# A minibinder for a phasin domain-containing protein

The surface under review is a long, helical and largely hydrophobic face of a phasin domain-containing protein from Paracoccaceae. Aromatic side chains lie among leucines and methionines, with a few polar and charged groups between them. The binder is an 87-residue design with three helices.

Target sequence: MGTMKKDLIGGLPMPGLDMAMFLRPQVRMAEALLKQNVEVLDFLKVRFERDRALMGELAKAADPQEAMAIWSGFWQGALGDYASETNKLAAAVTEIAEQAVRTATEEGAALTKVMTPVTKAD

Starting binder: SLESLEELARRALESMAALTEAFFRSVVESSPDPEEARERIRSLREFVRELEKAVEGSDDPFAEAAREGARSLEELVDELERRYRSD

Predicted starting complex, target first:
């Protein structure tokens, strides 16, 4: 019959240094970075599809003025897409940096709690 | 990391800039008379100025590649202006 409800903090027992607890922030950081890789791949796929569609639109242009309008619309759209992706990446990097600071603070507190305080031996 | 993905995006932008140059030359050179060529060159300069404005406010690697493409297009428009300038 279990009576160990009070010793669980964050769902983990803490008899000493738990390597899973120590490594969990690194796994979370890696997961966040991989999520950004997926985002950029999705973005590039869309960009390549639009680049290919541009070729089809240019092939249909009846005269040079229509072709110039197609190019102008394409570059304005592309620059907007890159600007939007840049903003998404900047926001994600900021959140990852804030998460990393939080994790370091939590790891520092956890290490202090696990390790005995070290008085100056000298 | 994102390093090789950023390089792929850079190469794509460079390729599109090169295609744009070829198209700008073709559009100007196919003009029926010099006045039409000069009018098309003015339109191209306006486009390049808008492109330069659009990339001016960012420091990321994608914006840097787009700025390089815009600079190359500006050089082309300068060349075309010299070629079709009325005497």
């Amino acid at each position: 019959m279990g009576t160990m409800k009070k010793d669980l903090i964050g769902g983990l027992p803490m008899p000493g240094l738990d390597m899973a607890m120590f490594l969990r922030p690194q796994v979370r950081m890696a997961e966040a970075l991989l999520k950004q890789n997926v985002e950029v791949l999705d973005f590039l796929k869309v960009r390549f599809e639009r680049d290919r569609a541009l070729m089809g639109e240019l092939a249909k242009a009846a005269d040079p003025q229509e072709a110039m309008a197609i190019w102008s619309g394409f570059w304005q759209g592309a620059l907007g897409d890159y600007a939007s992706e840049t903003n998404k990446l900047a926001a994600a990097v900021t959140e990852i940096a804030e998460q990393a600071v939080r994790t370091a603070t939590e790891e520092g507190a956890a290490l202090t709690k696990v390790m005995t305080p070290v008085t100056k031996a000298d | 990391s994102l390093e090789s993905l950023e390089e792929l995006a850079r190469r794509a932008l460079e390729s599109m800039a090169a295609l744009t140059e070829a198209f700008f030359r073709s559009v100007v050179e196919s003009s029926p008379d010099p006045e039409e060529a000069r009018e098309r060159i003015r339109s191209l300069r306006e486009f390049v100025r808008e492109l330069e404005k659009a990339v001016e406010g960012s420091d990321d690697p994608f914006a840097e590649a787009a700025r390089e493409g815009a600079r190359s297009l500006e050089e082309l428009v300068d060349e075309l202006e010299r070629r079709y300038r009325s005497d």

All structures and outcomes here are computed predictions, with no affinity measurements behind them. Each candidate is built on the running best and compared with it, and mutations always refer to the binder. The starting design cannot be placed on the target with confidence.

## The middle of helices 1 and 2

After A9R/M16F/L19P, the predicted affinity for the target is lower. All three mutations lie in helix 1, and the binding mode stays uncertain, so contacts offer no explanation. Proline tends to disrupt a helix, but its effect cannot be separated from the others.

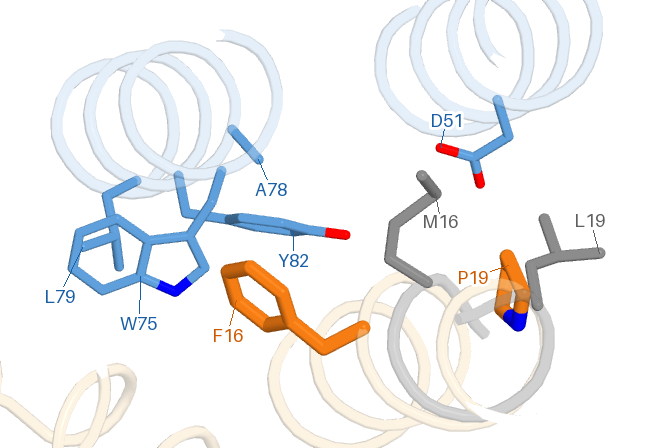
M16F and L19P near target Asp51, Trp75 and Tyr82, with the old binder laid onto the new pose; old side chains are gray, new ones orange and target residues blue. Dashes in these pictures mark polar contacts in a single prediction; the text follows the consensus of the predictions, so the two can differ.

Relative to the running best, A9E/F23M/F47W seems in the model to disfavor complex formation. It adds a charge and removes an aromatic ring in helix 1, while enlarging a ring in helix 2. No reliable pose emerges to show which change matters.

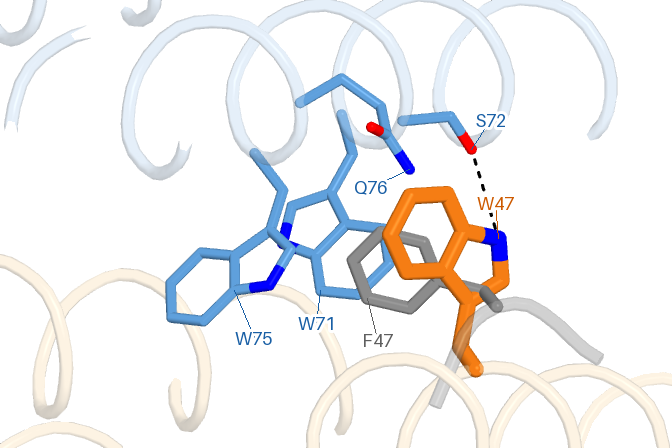
F47W with target Trp71, Ser72, Trp75 and Gln76.

M16N is predicted to make the binder bind worse. A long, nonpolar side chain becomes a short amide that is less suited to a helix. Either property could matter, though the interface remains unresolved.

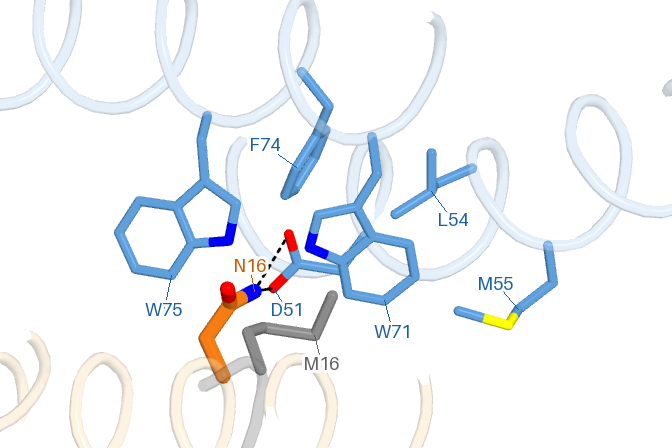
M16N with target Asp51, Met55, Trp71, Phe74 and Trp75.

F23L leaves the binder's modelled hold on the target looser. Leucine keeps this position in helix 1 hydrophobic but gives up the flat ring, and the binder still has no dependable placement.

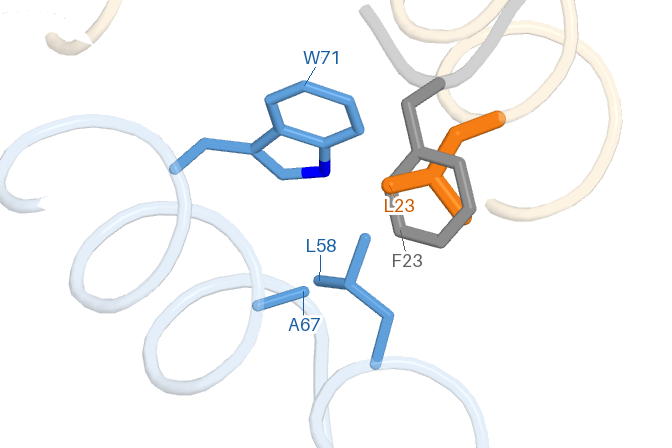
F23L with target Leu58, Ala67 and Trp71.

After M16A, the computed affinity is lower, again without a trustworthy pose. Alanine is comfortable in a helix, so this result and M16N together suggest that methionine's nonpolar reach is what is missed.

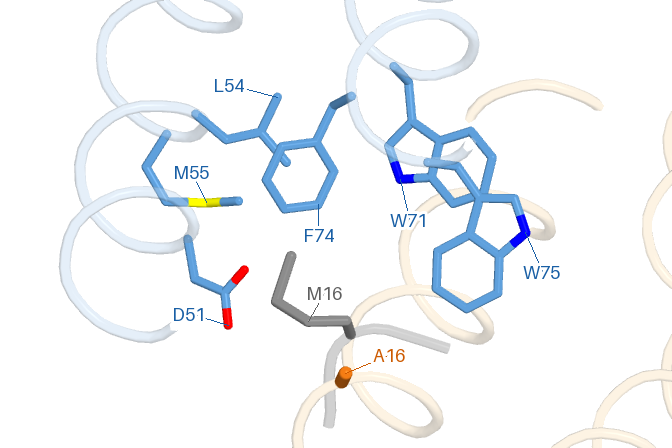
M16A with target Leu54, Met55, Trp71, Phe74 and Trp75.

L44Y seems to leave predicted complex formation about unaffected. The larger, more polar side chain in helix 2 does not settle the binding mode, and the starting design remains the running best.

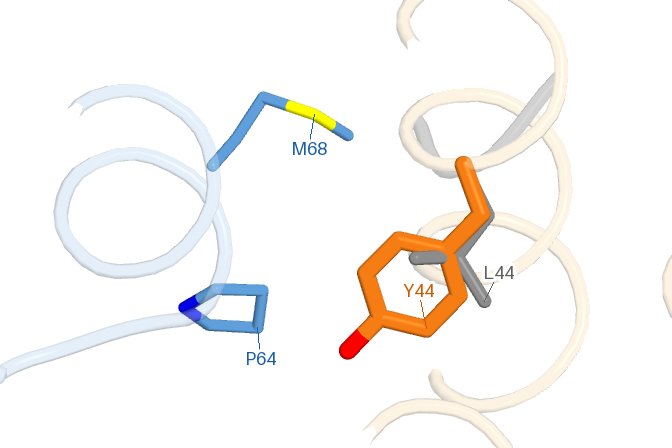
L44Y near target Pro64 and Met68, with the old binder laid onto the new pose.

## The C-terminal end of helix 1

F23H is predicted to make the binder bind far better. A confident pose appears, in which His23 rests against the target's Trp71 and forms a hydrogen bond with it. Histidine keeps a flat ring while adding polar nitrogens, which neither phenylalanine nor leucine offers. That directional interaction plausibly helps fix the position of the helix. F23H is carried forward.

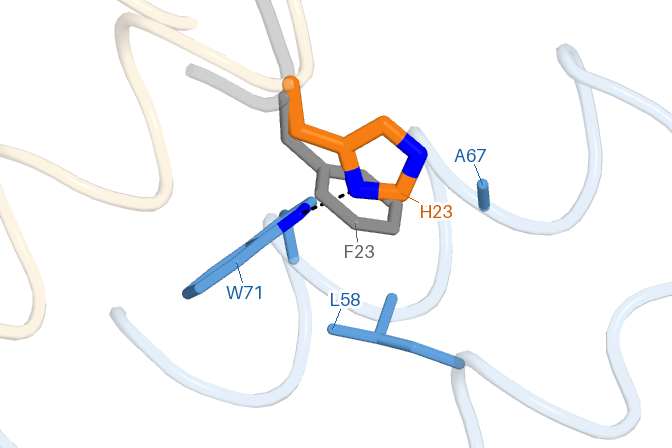
F23H with target Leu58, Ala67 and Trp71.

V27I leaves the modelled hold tighter. Val27 touches only the target's Pro64, whereas isoleucine, one carbon longer, also reaches Met68. Binder Met16 loses contact with target Met55, and His23 keeps its hydrogen bond to Trp71 but no longer lies against it. Fuller coverage of the nonpolar patch apparently outweighs those losses, and V27I joins the running best.

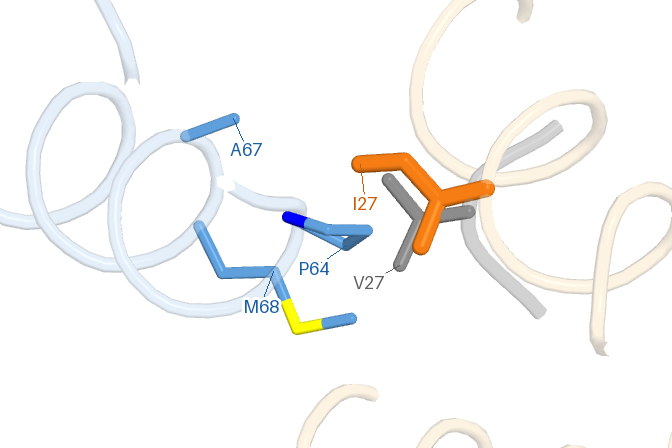
V27I with target Pro64, Ala67 and Met68.

## Along the length of helix 1

After L5F/L13I/M16E, the predicted affinity is far lower. Phe5 keeps the target's Val40 but trades Leu41 and Leu44 for Phe43, Glu85 and Leu89. Ile13 meets target Trp75 and Tyr82, as leucine does. Glu16 retains methionine's neighbours on the target, Asp51, Phe74 and Trp75, and adds a salt bridge to Arg47 and a hydrogen bond to Tyr82.

Those bonds come with a carboxylate placed among aromatic rings and close to the like charge of Asp51, a likely cost. Binder Leu8 and Ala12 also leave target Phe48, and binder Phe24 leaves Met68, so the loss cannot be assigned to one mutation.

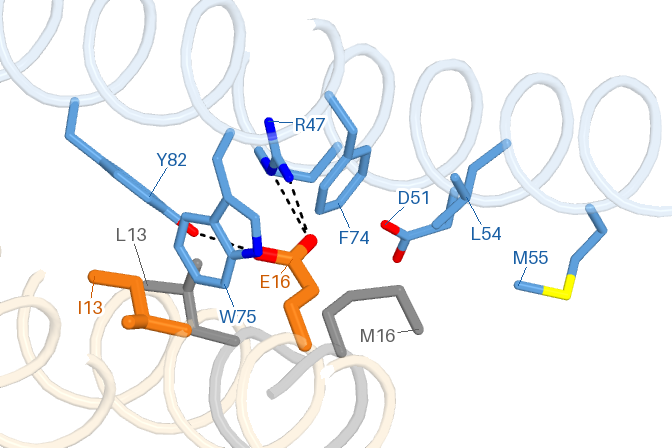
M16E and L13I with target Arg47, Asp51, Phe74, Trp75 and Tyr82.

Relative to the running best, L2M seems to leave modelled complex formation essentially unaffected. Methionine keeps leucine's contact with target Val40 and extends to Leu89. An extra contact at the tip of the helix brings no evident benefit, and the mutation is not retained.

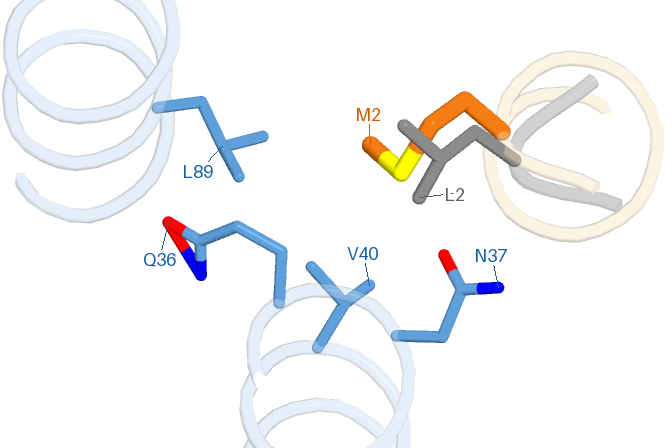
L2M with target Gln36, Asn37, Val40 and Leu89.

L19M/H23F/F62Y is predicted to make the binder bind far worse. Met19 keeps target Trp71 but loses Met55. Phe23 lies against target Ala67, Met68 and Trp71, giving up histidine's Leu58 contact and its hydrogen bond. In helix 3, Tyr62 adds target Leu79 and Ala83 to the existing Tyr82 contact. Since F23H alone brings a large predicted gain, its reversal is the leading suspect, although this candidate does not isolate it.

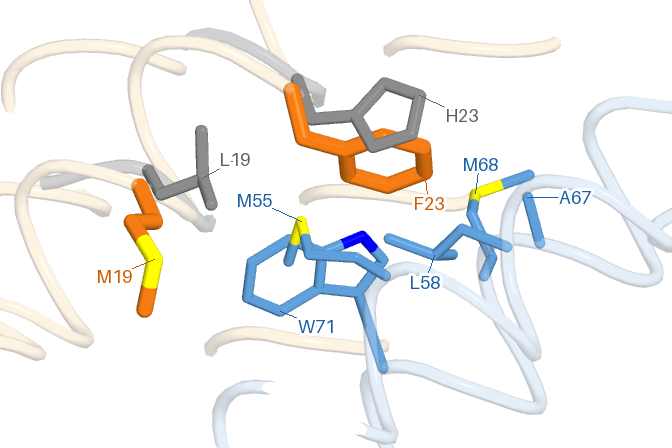
H23F and L19M with target Met55, Leu58, Ala67, Met68 and Trp71.

L19Y leaves the computed hold about as it was. Tyrosine covers the same target residues as leucine, Met55 and Trp71, while binder Met16 picks up Leu54, Met55 and Trp71. The site appears to have room for a ring without rewarding it, so Leu19 stays.

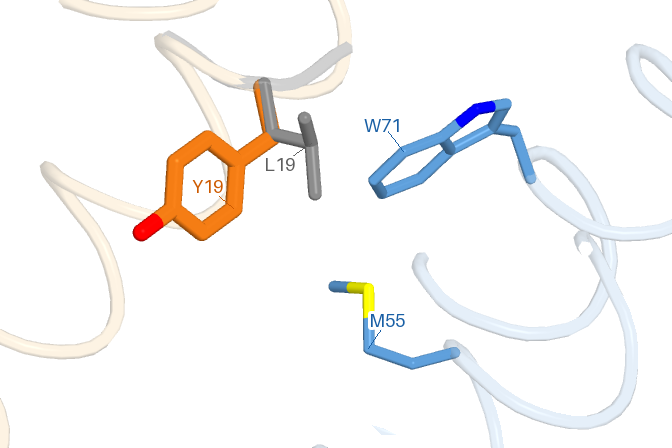
L19Y with target Met55 and Trp71.

## Around the target's tryptophans

After F47V, the predicted affinity is about the same. In helix 2, Phe47 spans target Trp71, Ser72 and Trp75, while valine reaches only Ser72. Binder Phe24 also loses target Met68, and binder Ser43 gains a hydrogen bond to Gln65. The new bond may compensate, or the ring may contribute less than its contacts imply. The running best keeps Phe47.

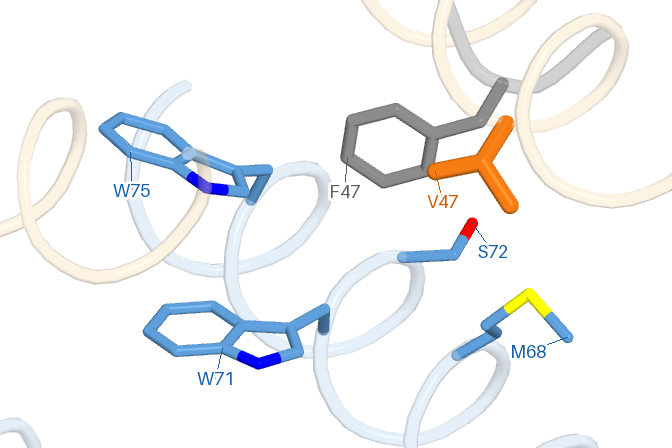
F47V with target Met68, Trp71, Ser72 and Trp75.

Relative to the running best, M16Q/A17M/F24E seems in the model to strongly disfavor complex formation. The pose is no longer reliable. In the running best, Met16 meets target Asp51, Phe74 and Trp75, Ala17 sits against Trp75, and Phe24 covers Met68 and Trp71. Putting an amide and a charge on this nonpolar face, with added bulk between them, probably spoils the fit, though the individual effects are unknown.

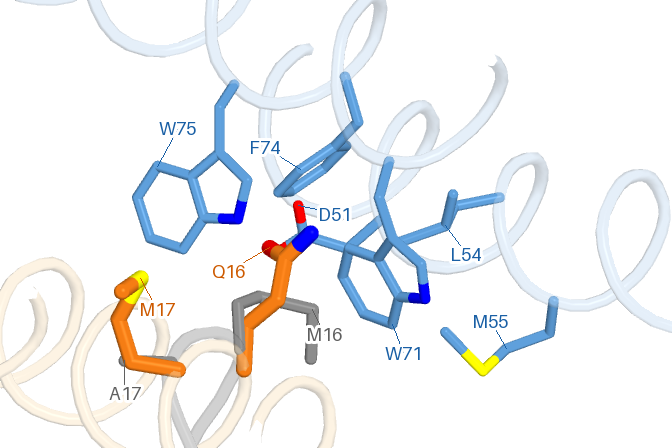
M16Q and A17M near target Asp51, Trp71, Phe74 and Trp75, with the variant laid onto the earlier design's pose.

## Helix 3 and the N-terminal half of helix 1

L13Y/F62I/A66I is predicted to make the binder bind far worse. Tyr13 keeps target Trp75 but leaves Tyr82, instead touching Arg47 and hydrogen bonding to the backbone of Ala78. Ile62 still meets target Tyr82, and Ile66 presses on Leu79, which alanine only grazes. Binder Ala9 loses Tyr82 and Phe47 loses Trp71, although binder Met16, His23 and Asp60 gain contacts. Disturbed packing around Tyr82 is one possible cause, with no single mutation clearly responsible.

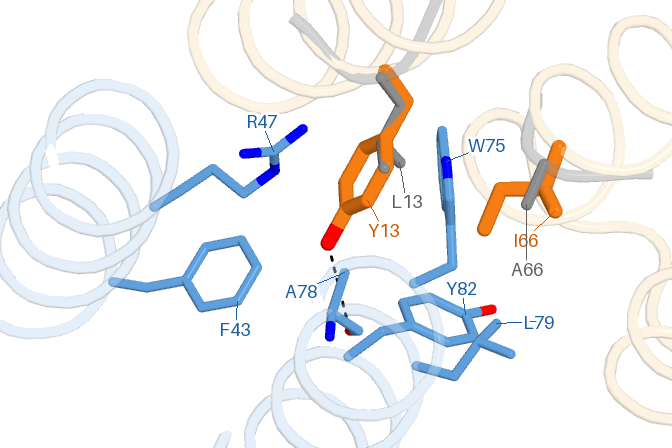
L13Y and A66I with target Arg47, Trp75, Ala78, Leu79 and Tyr82.

L2G/A17V/L44I leaves the modelled hold looser. Gly2 gives up target Val40, Val17 stays against Trp75, and the binder's Ile44 makes fuller contact with Met68. The backbone at binder positions 9 and 13 gains hydrogen bonds to target Tyr82, but Leu5, Leu8 and Ala9 lose packing against target Leu44, Phe48 and Tyr82, respectively. Glycine and valine both favor helices less than the residues they replace, which may unsettle helix 1.

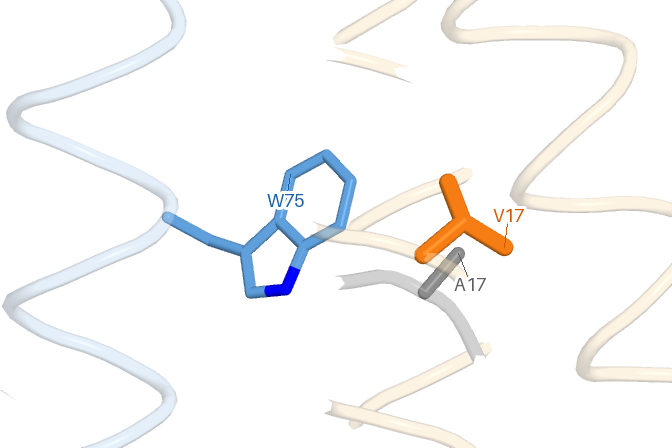
A17V with target Trp75.

After L2V/S4L/F62Y, the predicted affinity is higher. Position 2 moves from target Val40 to Leu89, and Leu4 reaches Leu41 where serine has no lasting contact. Tyr62 extends from target Tyr82 to Leu79 and Ala83. Binder Ser1 gains a hydrogen bond to target Asn37, Leu5 trades Val40 and Leu41 for Phe43, and Leu8 loses Phe48.

Broader nonpolar coverage at this end plausibly explains the gain. F62Y makes the same contacts in the much poorer L19M/H23F/F62Y, so the credit stays with the set, and all three mutations are carried forward.

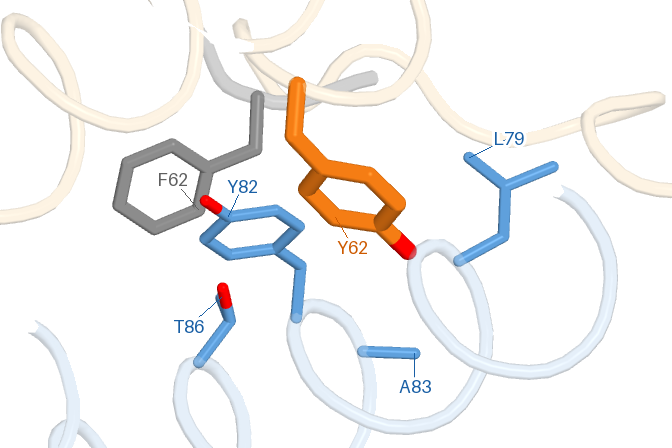
F62Y with target Leu79, Tyr82, Ala83 and Thr86.

## The assembled interface

The best design overall carries L2V/S4L/F23H/V27I/F62Y. It has a confident modelled interface and is predicted to bind far better than the start.

Final binder: SVELLEELARRALESMAALTEAHFRSIVESSPDPEEARERIRSLREFVRELEKAVEGSDDPYAEAAREGARSLEELVDELERRYRSD

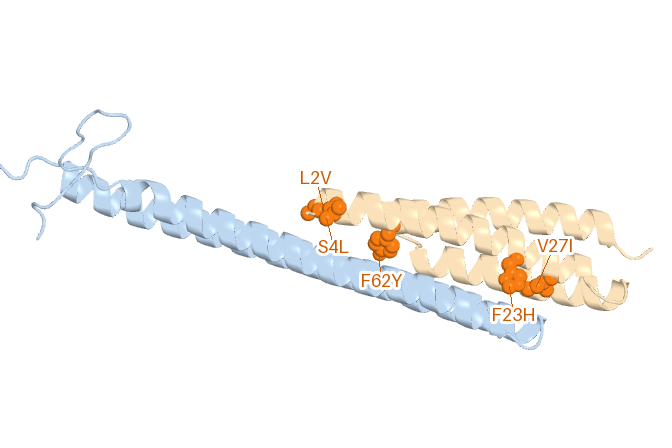
The whole final complex, with the target pale blue, the binder pale orange and side chains that differ from the start as orange spheres.

## What the target wants

The predictions favor a long, mostly nonpolar helix laid across the target's Trp71, Phe74, Trp75 and Tyr82. The clearest preferences are at binder position 23, for a histidine that hydrogen bonds to Trp71, and position 27, for an isoleucine spanning Pro64 and Met68.

In the middle of the binder, they favor keeping Met16 among the aromatic rings, Leu13 against Trp75 and Tyr82, and Phe24 over Met68 and Trp71. Small Ala17 and hydrogen-bonding Thr20 both meet Trp75. Support for positions 13, 17 and 24 comes only from combined mutations, and Thr20 is untested.

At the other end, the favored set is hydrophobic Val2 and Leu4 against target Leu89 and Leu41, with Tyr62 over Leu79, Tyr82 and Ala83. Binder position 19 tolerates tyrosine and position 47 tolerates valine, neither with a predicted gain.

The predictions argue against shortening Met16 or putting phenylalanine or leucine at position 23. More tentatively, they discourage acidic side chains at 16 and 24, a bulky ring at 13, and proline or glycine in helix 1. New contacts alone are a poor guide, since several candidates gain hydrogen bonds or packing and are still predicted to bind worse.